# Shaping a minibinder against Psb28

A phenylalanine near the C terminus distinguishes this site on Psb28, a photosystem II reaction center protein from flowering plants. Several hydrophobic side chains of the starting 63-residue minibinder gather around its ring.

Target sequence: MVLWERAAGWPARVVAMKPAIQFIQGTDEQTIPDVRLTKSRDGTNGVAIFEFDQPSVFDSSAELGDITGFYMIDEEGMLQTVDVSAKFVNGKPARVEAKYVMRTAGDWDRFMRFMERYSQANGLQFVKN

Starting binder: QSPFDESFRRFLEFMKRLQEENPPENPEERMTDEEFEEMLRAMEESPGEFDFGGFRLRRAPPP

Co-folded model of the target and the binder:
Amino acid sequence: MVLWERAAGWPARVVAMKPAIQFIQGTDEQTIPDVRLTKSRDGTNGVAIFEFDQPSVFDSSAELGDITGFYMIDEEGMLQTVDVSAKFVNGKPARVEAKYVMRTAGDWDRFMRFMERYSQANGLQFVKN
Amino acid sequence: QSPFDESFRRFLEFMKRLQEENPPENPEERMTDEEFEEMLRAMEESPGEFDFGGFRLRRAPPP
């Protein structure tokens, strides 16, 4: 009985929580990235590289110093990295790049579940370059 | 050869499922099964660093 208030307020399952990418916790990124996958030189790590063109964080942030990281959020929790950089064109911020390192097969599996959920929630298509 | 080869194969299978669920209308934007297998083979034949290039995700048009 006492726990039903927590269940009623539980955001993950009752509120139909959507997978999200954020650069500032609490603010969903609206643009969809290009993604590259690489292996490290010794073949022991995978690296996902996300490239955002004119990300919406530039609209909601007064300065680039407001970016605190790269956060991938779904019903299982949060994946995060601080390896985030802005790239400039003609002195204005234009792109953001984030690198996410996967060190074990378990890291890959967790990343894959996020990517699948994120893609389904956003109705994404894969497009051949 | 790499401990991530199986993980990479599963990622390619995810990409194939995504394409099947939301196929681009233009057939030239769809990757063929042969192209997926070539990507996998190229990754497996690379003993170290491998970068298969970028792919693009985009929102499907509304139904």
């Amino acid at each position: 009985m006492v726990l039903w208030e927590r269940a009623a307020g539980w955001p993950a399952r009752v509120v139909a929580m959507k997978p999200a990418i954020q650069f500032i916790q609490g603010t969903d990124e609206q643009t969809i990235p290009d993604v590259r996958l690489t292996k490290s030189r010794d073949g022991t790590n995978g690296v996902a590289i996300f490239e955002f063109d004119q990300p919406s964080v530039f609209d909601s942030s007064a300065e680039l110093g407001d970016i605190t990281g790269f956060y991938m959020i779904d019903e299982e929790g949060m994946l995060q990295t601080v390896d985030v950089s802005a790239k400039f064109v003609n002195g204005k911020p234009a792109r953001v790049e984030a690198k996410y390192v996967m060190r074990t097969a378990g890291d890959w599996d967790r990343f894959m579940r996020f990517m699948e959920r994120y893609s389904q929630a956003n109705g994404l298509q894969f497009v051949k370059n | 050869q790499s401990p991530f080869d199986e993980s990479f194969r599963r990622f390619l299978e995810f990409m194939k499922r995504l394409q099947e669920e939301n196929p681009p209308e233009n057939p030239e934007e769809r990757m063929t099964d042969e192209e997926f297998e070539e990507m996998l083979r190229a990754m497996e034949e690379s003993p170290g660093e491998f970068d298969f290039g970028g792919f693009r995700l985009r929102r499907a048009p509304p139904p």

All structures and changes in binding described here are predicted, not measured. The binder's first helix lies against a target helix, while its two strands pair with target strands. Mutations are always in the binder, and target residues are identified as such. Each mutant is made from, and compared with, the running best, initially the starting design.

## 1. Positions 35 and 43

Our calculations indicate that aspartate in place of Glu35, with asparagine in place of Met43, is roughly neutral toward complex formation. The shorter acid in the second helix still pairs with target Lys128. Asn43 gives up packing on target Lys39 but retains the backbone hydrogen bond. Neither mutation is kept.

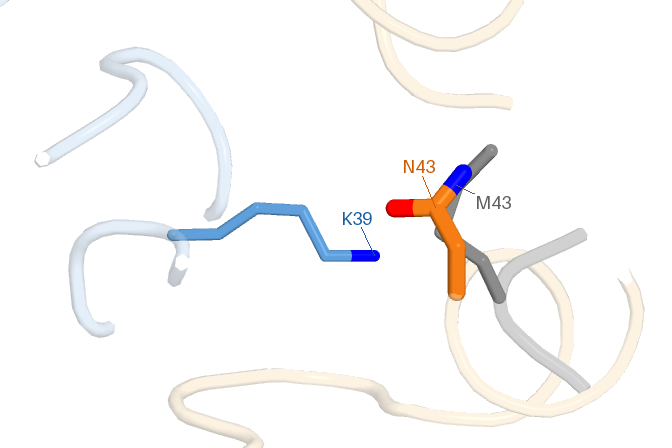
Asparagine in place of Met43 beside target Lys39, with the old side chain gray, the new one orange and target residues blue. Throughout, dashed lines are the polar contacts of just the one model drawn; the text counts only contacts that most of the models share.

## 2. Positions 10, 17, 18 and 29

Per the model, tyrosines in place of Arg10 and Arg17, isoleucine in place of Leu18 and aspartate in place of Glu29 probably lower affinity. No reliable pose emerges, and the mutant is dropped. The arginines' salt bridges to target Asp109 and Glu116, which tyrosine cannot form, are a plausible loss.

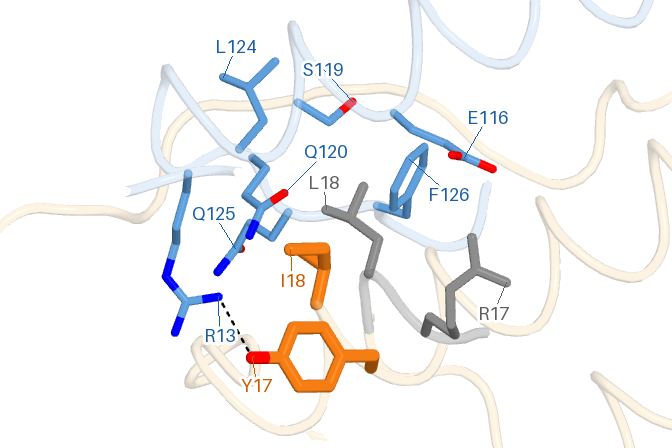
Isoleucine in place of Leu18 and tyrosine in place of Arg17, near target Glu116, Ser119 and Leu124.

## 3. Positions 18 and 49

The mutations here are glutamine in place of Leu18 and glycine in place of Glu49: predicted binding holds. Gln18 trades packing on target Ser119 and Leu124 for a hydrogen bond to the latter's backbone, while Gly49 lets go of target Ser40 and Arg41. Gains and losses may cancel, and the starting design stays.

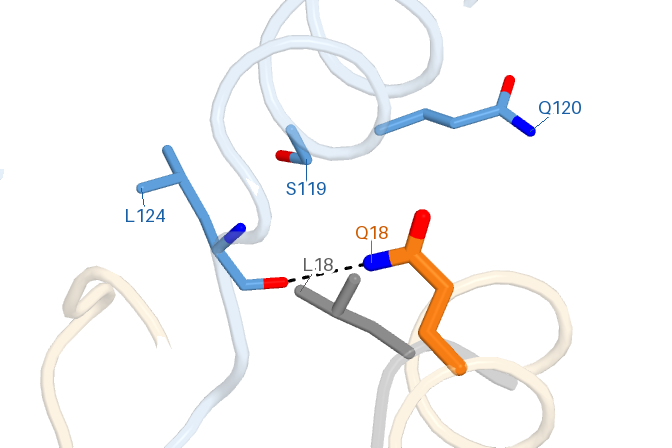
Glutamine in place of Leu18 near target Ser119 and Leu124, with the old binder overlaid on the new pose.

## 4. Positions 14 and 31

For predicted binding, tryptophan in place of Phe14 with tyrosine in place of Met31 is beneficial. Trp14, in the first helix, keeps its contacts with target Met112, Met115, Glu116 and Ser119 and also reaches target Phe126. Tyr31, in a loop, leaves that ring but still rests on target Lys128. The larger indole may fill the hydrophobic patch better, though the two effects cannot be separated. This mutant becomes the running best.

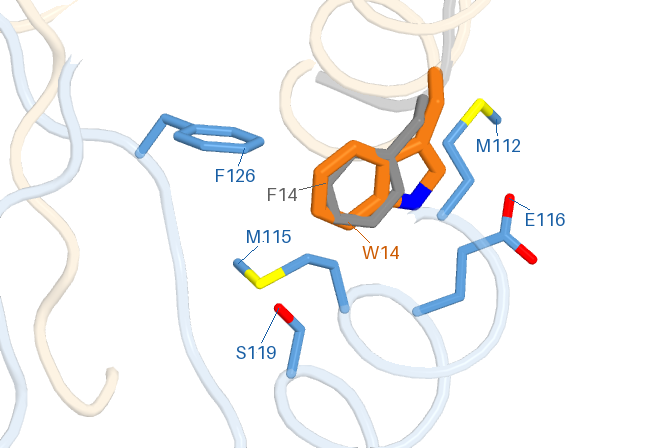
Tryptophan in place of Phe14 among target Met112, Met115, Glu116, Ser119 and Phe126.

## 5. Position 24

Once leucine is introduced in place of Pro24, the modelled interaction weakens. The proline only grazes the target, whereas leucine packs on target Gln125 and Val127, but Trp14 loses target Phe126. Proline's rigidity may be worth more to this loop than added contact, and it stays.

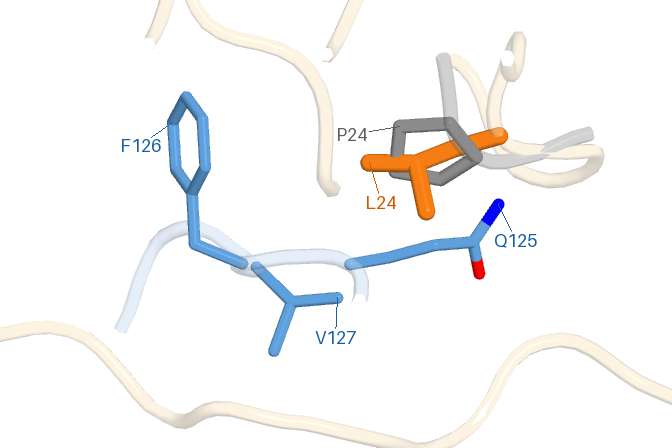
Leucine in place of Pro24 beside target Gln125, Phe126 and Val127.

## 6. Position 30

Our calculations indicate that proline in place of Arg30 disfavors complex formation. This loop position loses its backbone hydrogen bond to target Lys128, and Glu35 no longer packs on that lysine. Proline may constrain the loop unsuitably here, and it is not kept.

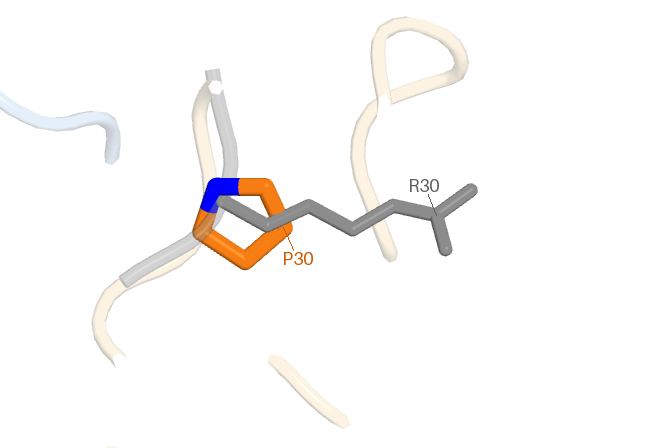
Proline in place of Arg30, with no target residue near enough to draw.

## 7. Position 54

Per the model, lysine in place of Gly54 probably boosts affinity. The glycine, in the first strand, scarcely meets the target. Lysine forms salt bridges with target Asp34 and Glu51, apparently outweighing repulsion from nearby target Arg95. As the sole mutation it earns the credit, and it joins the running best.

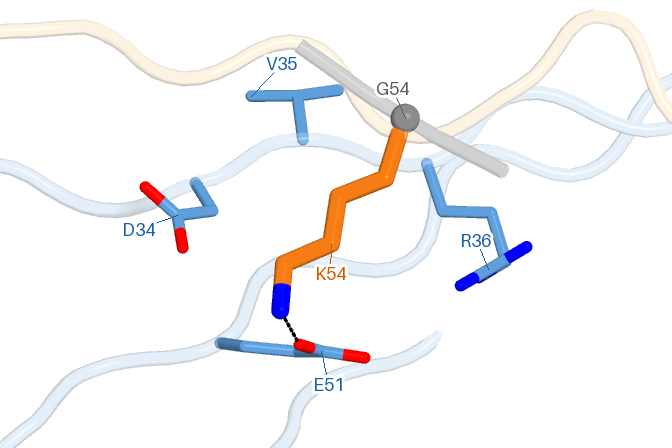
Lysine in place of Gly54 near target Asp34, Arg36 and Glu51.

## 8. Positions 10, 24, 28 and 29

This mutant combines leucine in place of Arg10, phenylalanine in place of Pro24, aspartate in place of Glu28 and threonine in place of Glu29: predicted binding worsens sharply. Leu10 forfeits the salt bridge to target Asp109, Phe24 finds no lasting partner, and hydrogen bonds to target Gln125 and Asn122 disappear elsewhere. Contacts at 28 and 29 are unchanged, so suspicion falls on the first two mutations. All are discarded.

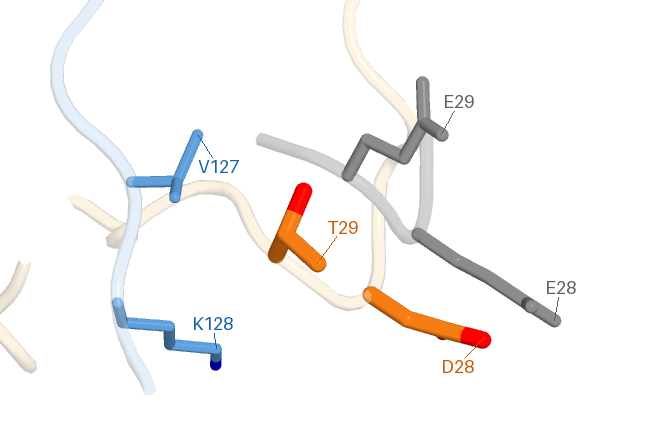
Threonine in place of Glu29 and aspartate in place of Glu28 near target Val127 and Lys128, with the old binder overlaid on the new pose.

## 9. Positions 31 and 54

For predicted binding, phenylalanine in place of Tyr31 with arginine in place of Lys54 is strongly detrimental. Phe31 adds packing on target Val127, but Arg54, though still positive, lies against target Asp34 and Arg36 without either of lysine's salt bridges. Charge placement may therefore matter, although the missing tyrosine hydroxyl could contribute. Neither is retained.

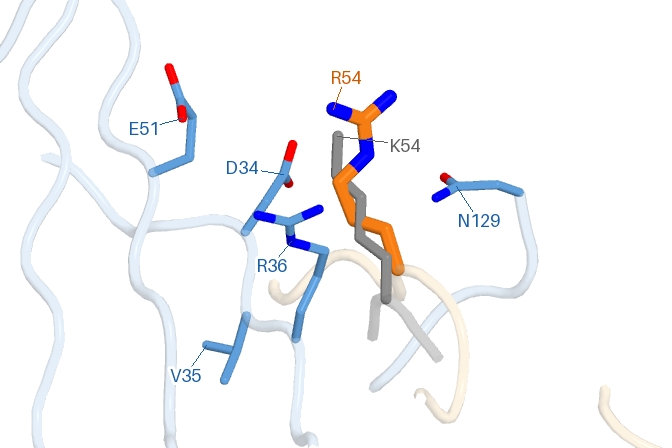
Arginine in place of Lys54 near target Asp34, Arg36 and Glu51.

## 10. Positions 14 and 31

Once isoleucine is introduced in place of Trp14 and aspartate in place of Tyr31, the modelled interaction weakens greatly. No trustworthy pose remains, and the mutant is rejected. Isoleucine is probably too small to span from target Met112 to Phe126, and aspartate offers little surface for packing on target Lys128.

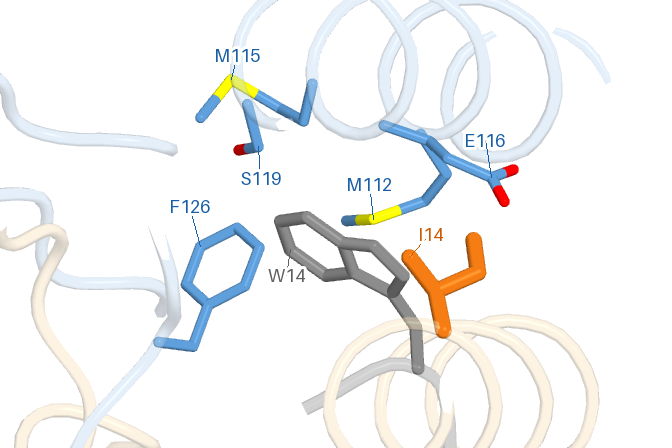
Isoleucine in place of Trp14 near target Met112, Met115 and Phe126.

## 11. Positions 2, 27, 35 and 49

Our calculations indicate that glutamates in place of Ser2 and Pro27, with aspartates in place of Glu35 and Glu49, favor complex formation. Glu2, at the N terminus, exchanges a hydrogen bond to target Gly43 for a salt bridge with target Lys39. Glu27 makes no stable contact, Asp35 still pairs with target Lys128, and Asp49 retains only packing on target Arg41, losing its salt bridge. The new pairing at Glu2 is a plausible but unisolated cause. All four enter the running best.

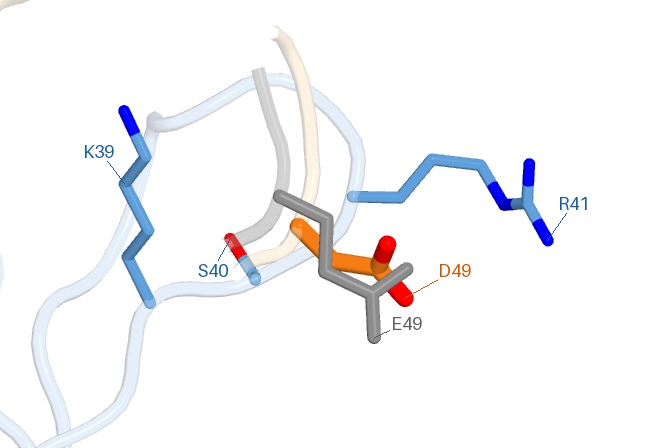
Aspartate in place of Glu49 beside target Lys39, Ser40 and Arg41.

## 12. Position 2

Per the model, aspartate in place of Glu2 probably does not alter affinity. The salt bridge to target Lys39 survives, suggesting that the terminus accommodates either length of acid. Glu2 stays.

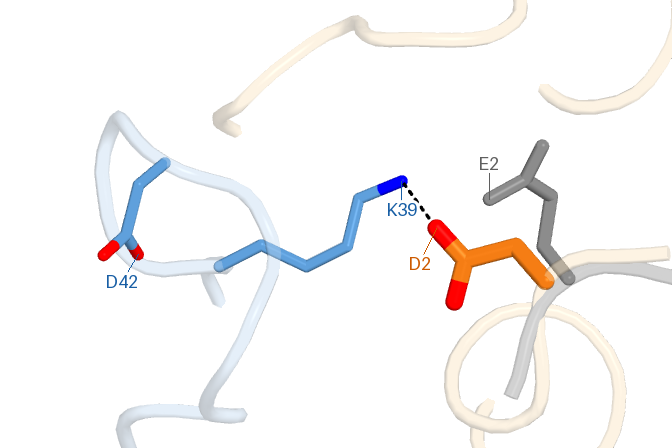
Aspartate in place of Glu2 near target Lys39 and Asp42.

## 13. Positions 14 and 29

The pair examined is phenylalanine in place of Trp14 and aspartate in place of Glu29: predicted binding worsens. The smaller ring touches target Phe126 but loses target Met115. Asp29 preserves the contacts with target Val127 and Lys128, while Arg58 swaps target Gln125 for target Asp34. This fits a preference for tryptophan without proving it, and the running best stands.

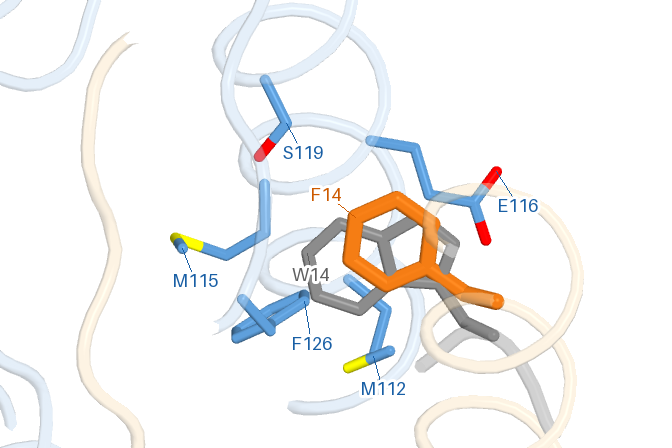
Phenylalanine in place of Trp14 among target Met112, Met115, Glu116, Ser119 and Phe126.

## 14. Positions 4 and 29

For predicted binding, tyrosine in place of Phe4 with asparagine in place of Glu29 is detrimental. Tyr4, at the start of the first helix, hydrogen bonds to the target backbone at Thr44, Gly46 and Met102 but leaves target Thr104. Asn29 adds a bond to target Lys128, while Arg58 and Arg59 lose theirs to target Gln125 and Asn122. The new bonds may not repay the cost of shedding water, and both mutations are dropped.

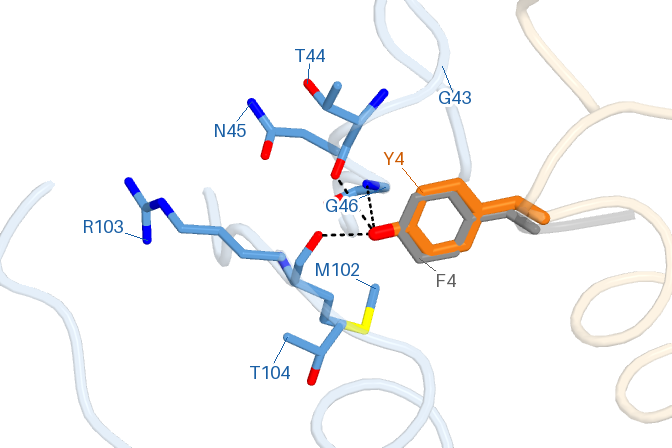
Tyrosine in place of Phe4 near target Thr44, Gly46, Met102 and Thr104.

## 15. Position 61

Once lysine is introduced in place of Pro61, the modelled interaction persists essentially unaltered. The proline only brushes target Gln125 and the lysine has no regular partner, so this tail position seems peripheral. Proline remains.

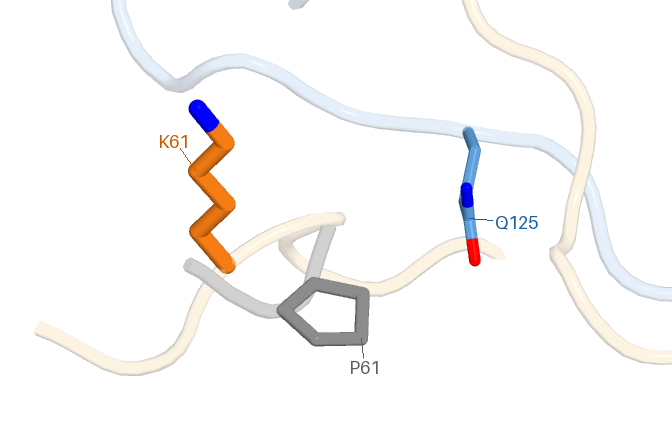
Lysine in place of Pro61 near target Gln125.

## 16. Positions 18, 55, 57 and 58

Our calculations indicate that isoleucine in place of Leu18, tyrosine in place of Phe55 and phenylalanines in place of Leu57 and Arg58 strongly disfavor complex formation. Ile18 draws back from target Phe126, and Phe57 stops packing on target Leu124. Tyr55 and Phe58 lose their backbone pairing with target Val35 and Gln125. The altered side chains probably pry the strands from the target, and none is kept.

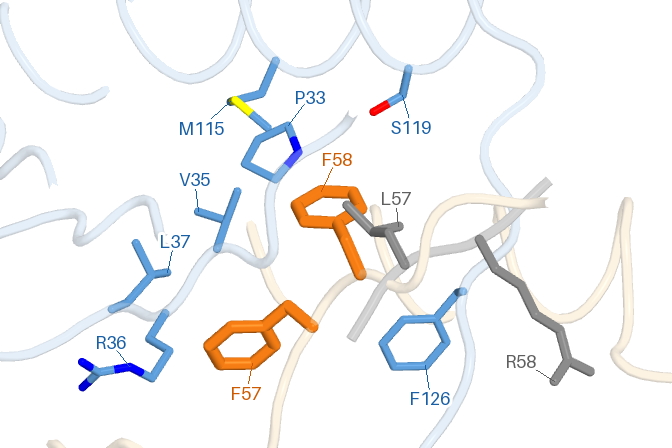
Phenylalanines in place of Leu57 and Arg58 near target Val35, Leu37 and Phe126, with the old binder overlaid on the new pose.

## 17. Positions 4, 18, 35 and 49

Per the model, glutamine in place of Phe4, glutamate in place of Leu18, glutamate in place of Asp35 and asparagine in place of Asp49 probably lower affinity substantially. Gln4 replaces aromatic packing on target Trp108 with hydrogen bonding, and Glu18 sets a charge against target Phe126. These seem likelier causes than Glu35 and Asn49, which keep their partners. The mutant is discarded.

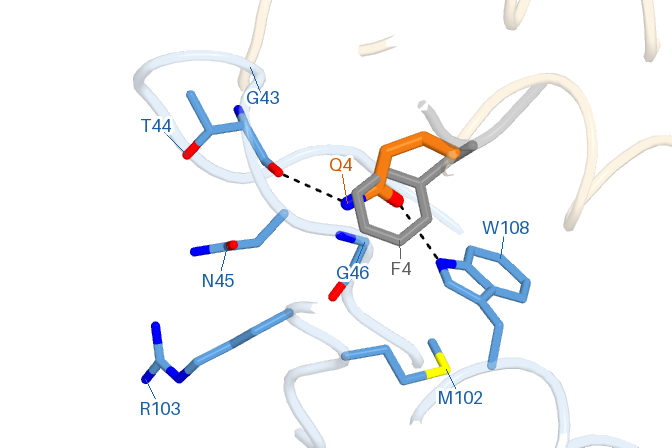
Glutamine in place of Phe4 near target Thr44, Asn45, Gly46 and Trp108.

## 18. Positions 31 and 48

Here the mutations are leucine in place of Tyr31 and glutamate in place of Gly48: predicted binding worsens markedly. Leu31 keeps target Lys128 but loses target Val127. Glu48 gains a salt bridge to target Arg41, while Glu2 loses its bridge to target Lys39. The loops may need the aromatic ring, glycine's flexibility or both, and the running best is unchanged.

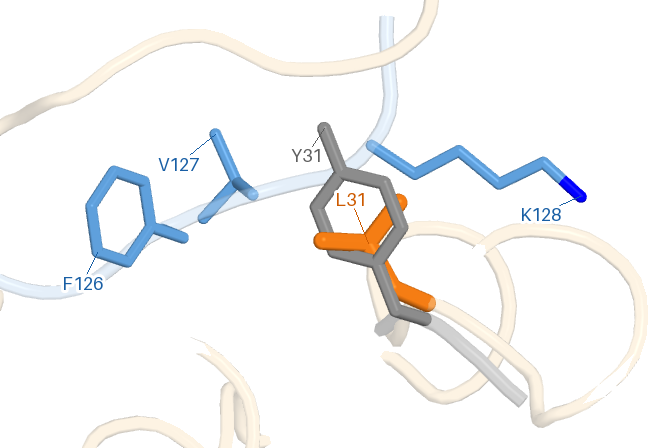
Leucine in place of Tyr31 beside target Phe126, Val127 and Lys128.

## 19. Positions 18, 23, 30 and 56

For predicted binding, asparagine in place of Leu18, threonine in place of Pro23, glutamate in place of Arg30 and lysine in place of Arg56 are together highly detrimental. Asn18 abandons target Phe126, and Lys56 keeps its backbone pairing but stops packing on target Asp34 and Val127. Positions 23 and 30 make little contact before or after. Lost packing may explain the decline, and none is retained.

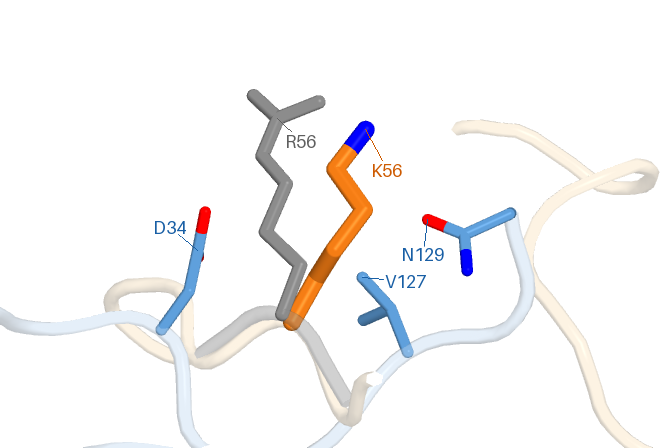
Lysine in place of Arg56 near target Asp34, Val127 and Asn129.

## What the target asks of a binder

The best design overall is mutant 11, which carries Glu2, Trp14, Glu27, Tyr31, Asp35, Asp49 and Lys54. It is predicted to bind far better than the start, with a confidently modelled interface.

Final binder: QEPFDESFRRFLEWMKRLQEENPPENEEERYTDEDFEEMLRAMEESPGDFDFGKFRLRRAPPP

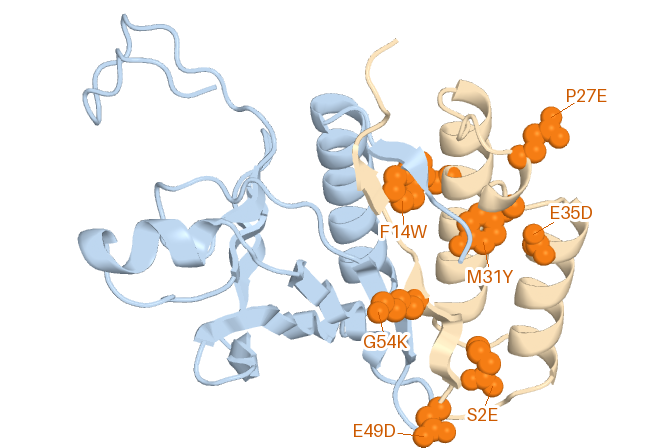
The final complex, with the target pale blue, the binder pale orange and side chains that differ from the start as orange spheres.

The predictions favor a hydrophobic cluster around target Phe126, supplied by Phe11, Trp14, Met15, Leu18, Phe55 and Leu57. They also favor phenylalanine at 4 against target Trp108 and tyrosine at 31 against target Val127 and Lys128. Backbone pairing along binder positions 50 to 60 appears to secure this arrangement.

Around that core, the favored design matches the target's charges. Lys54, the clearest isolated gain, meets target Asp34 and Glu51, and Arg10 and Arg17 meet target Asp109 and Glu116. Acids at 2 and 35 meet target Lys39 and Lys128, with either length apparently acceptable.

The predictions argue against leucine at 24 and proline at 30. Less certainly, because the mutations came in combination, they discourage smaller residues at 14, polar groups at 4, arginine at 54 and bulkier residues in the strands. An added contact alone is no assurance of better predicted binding.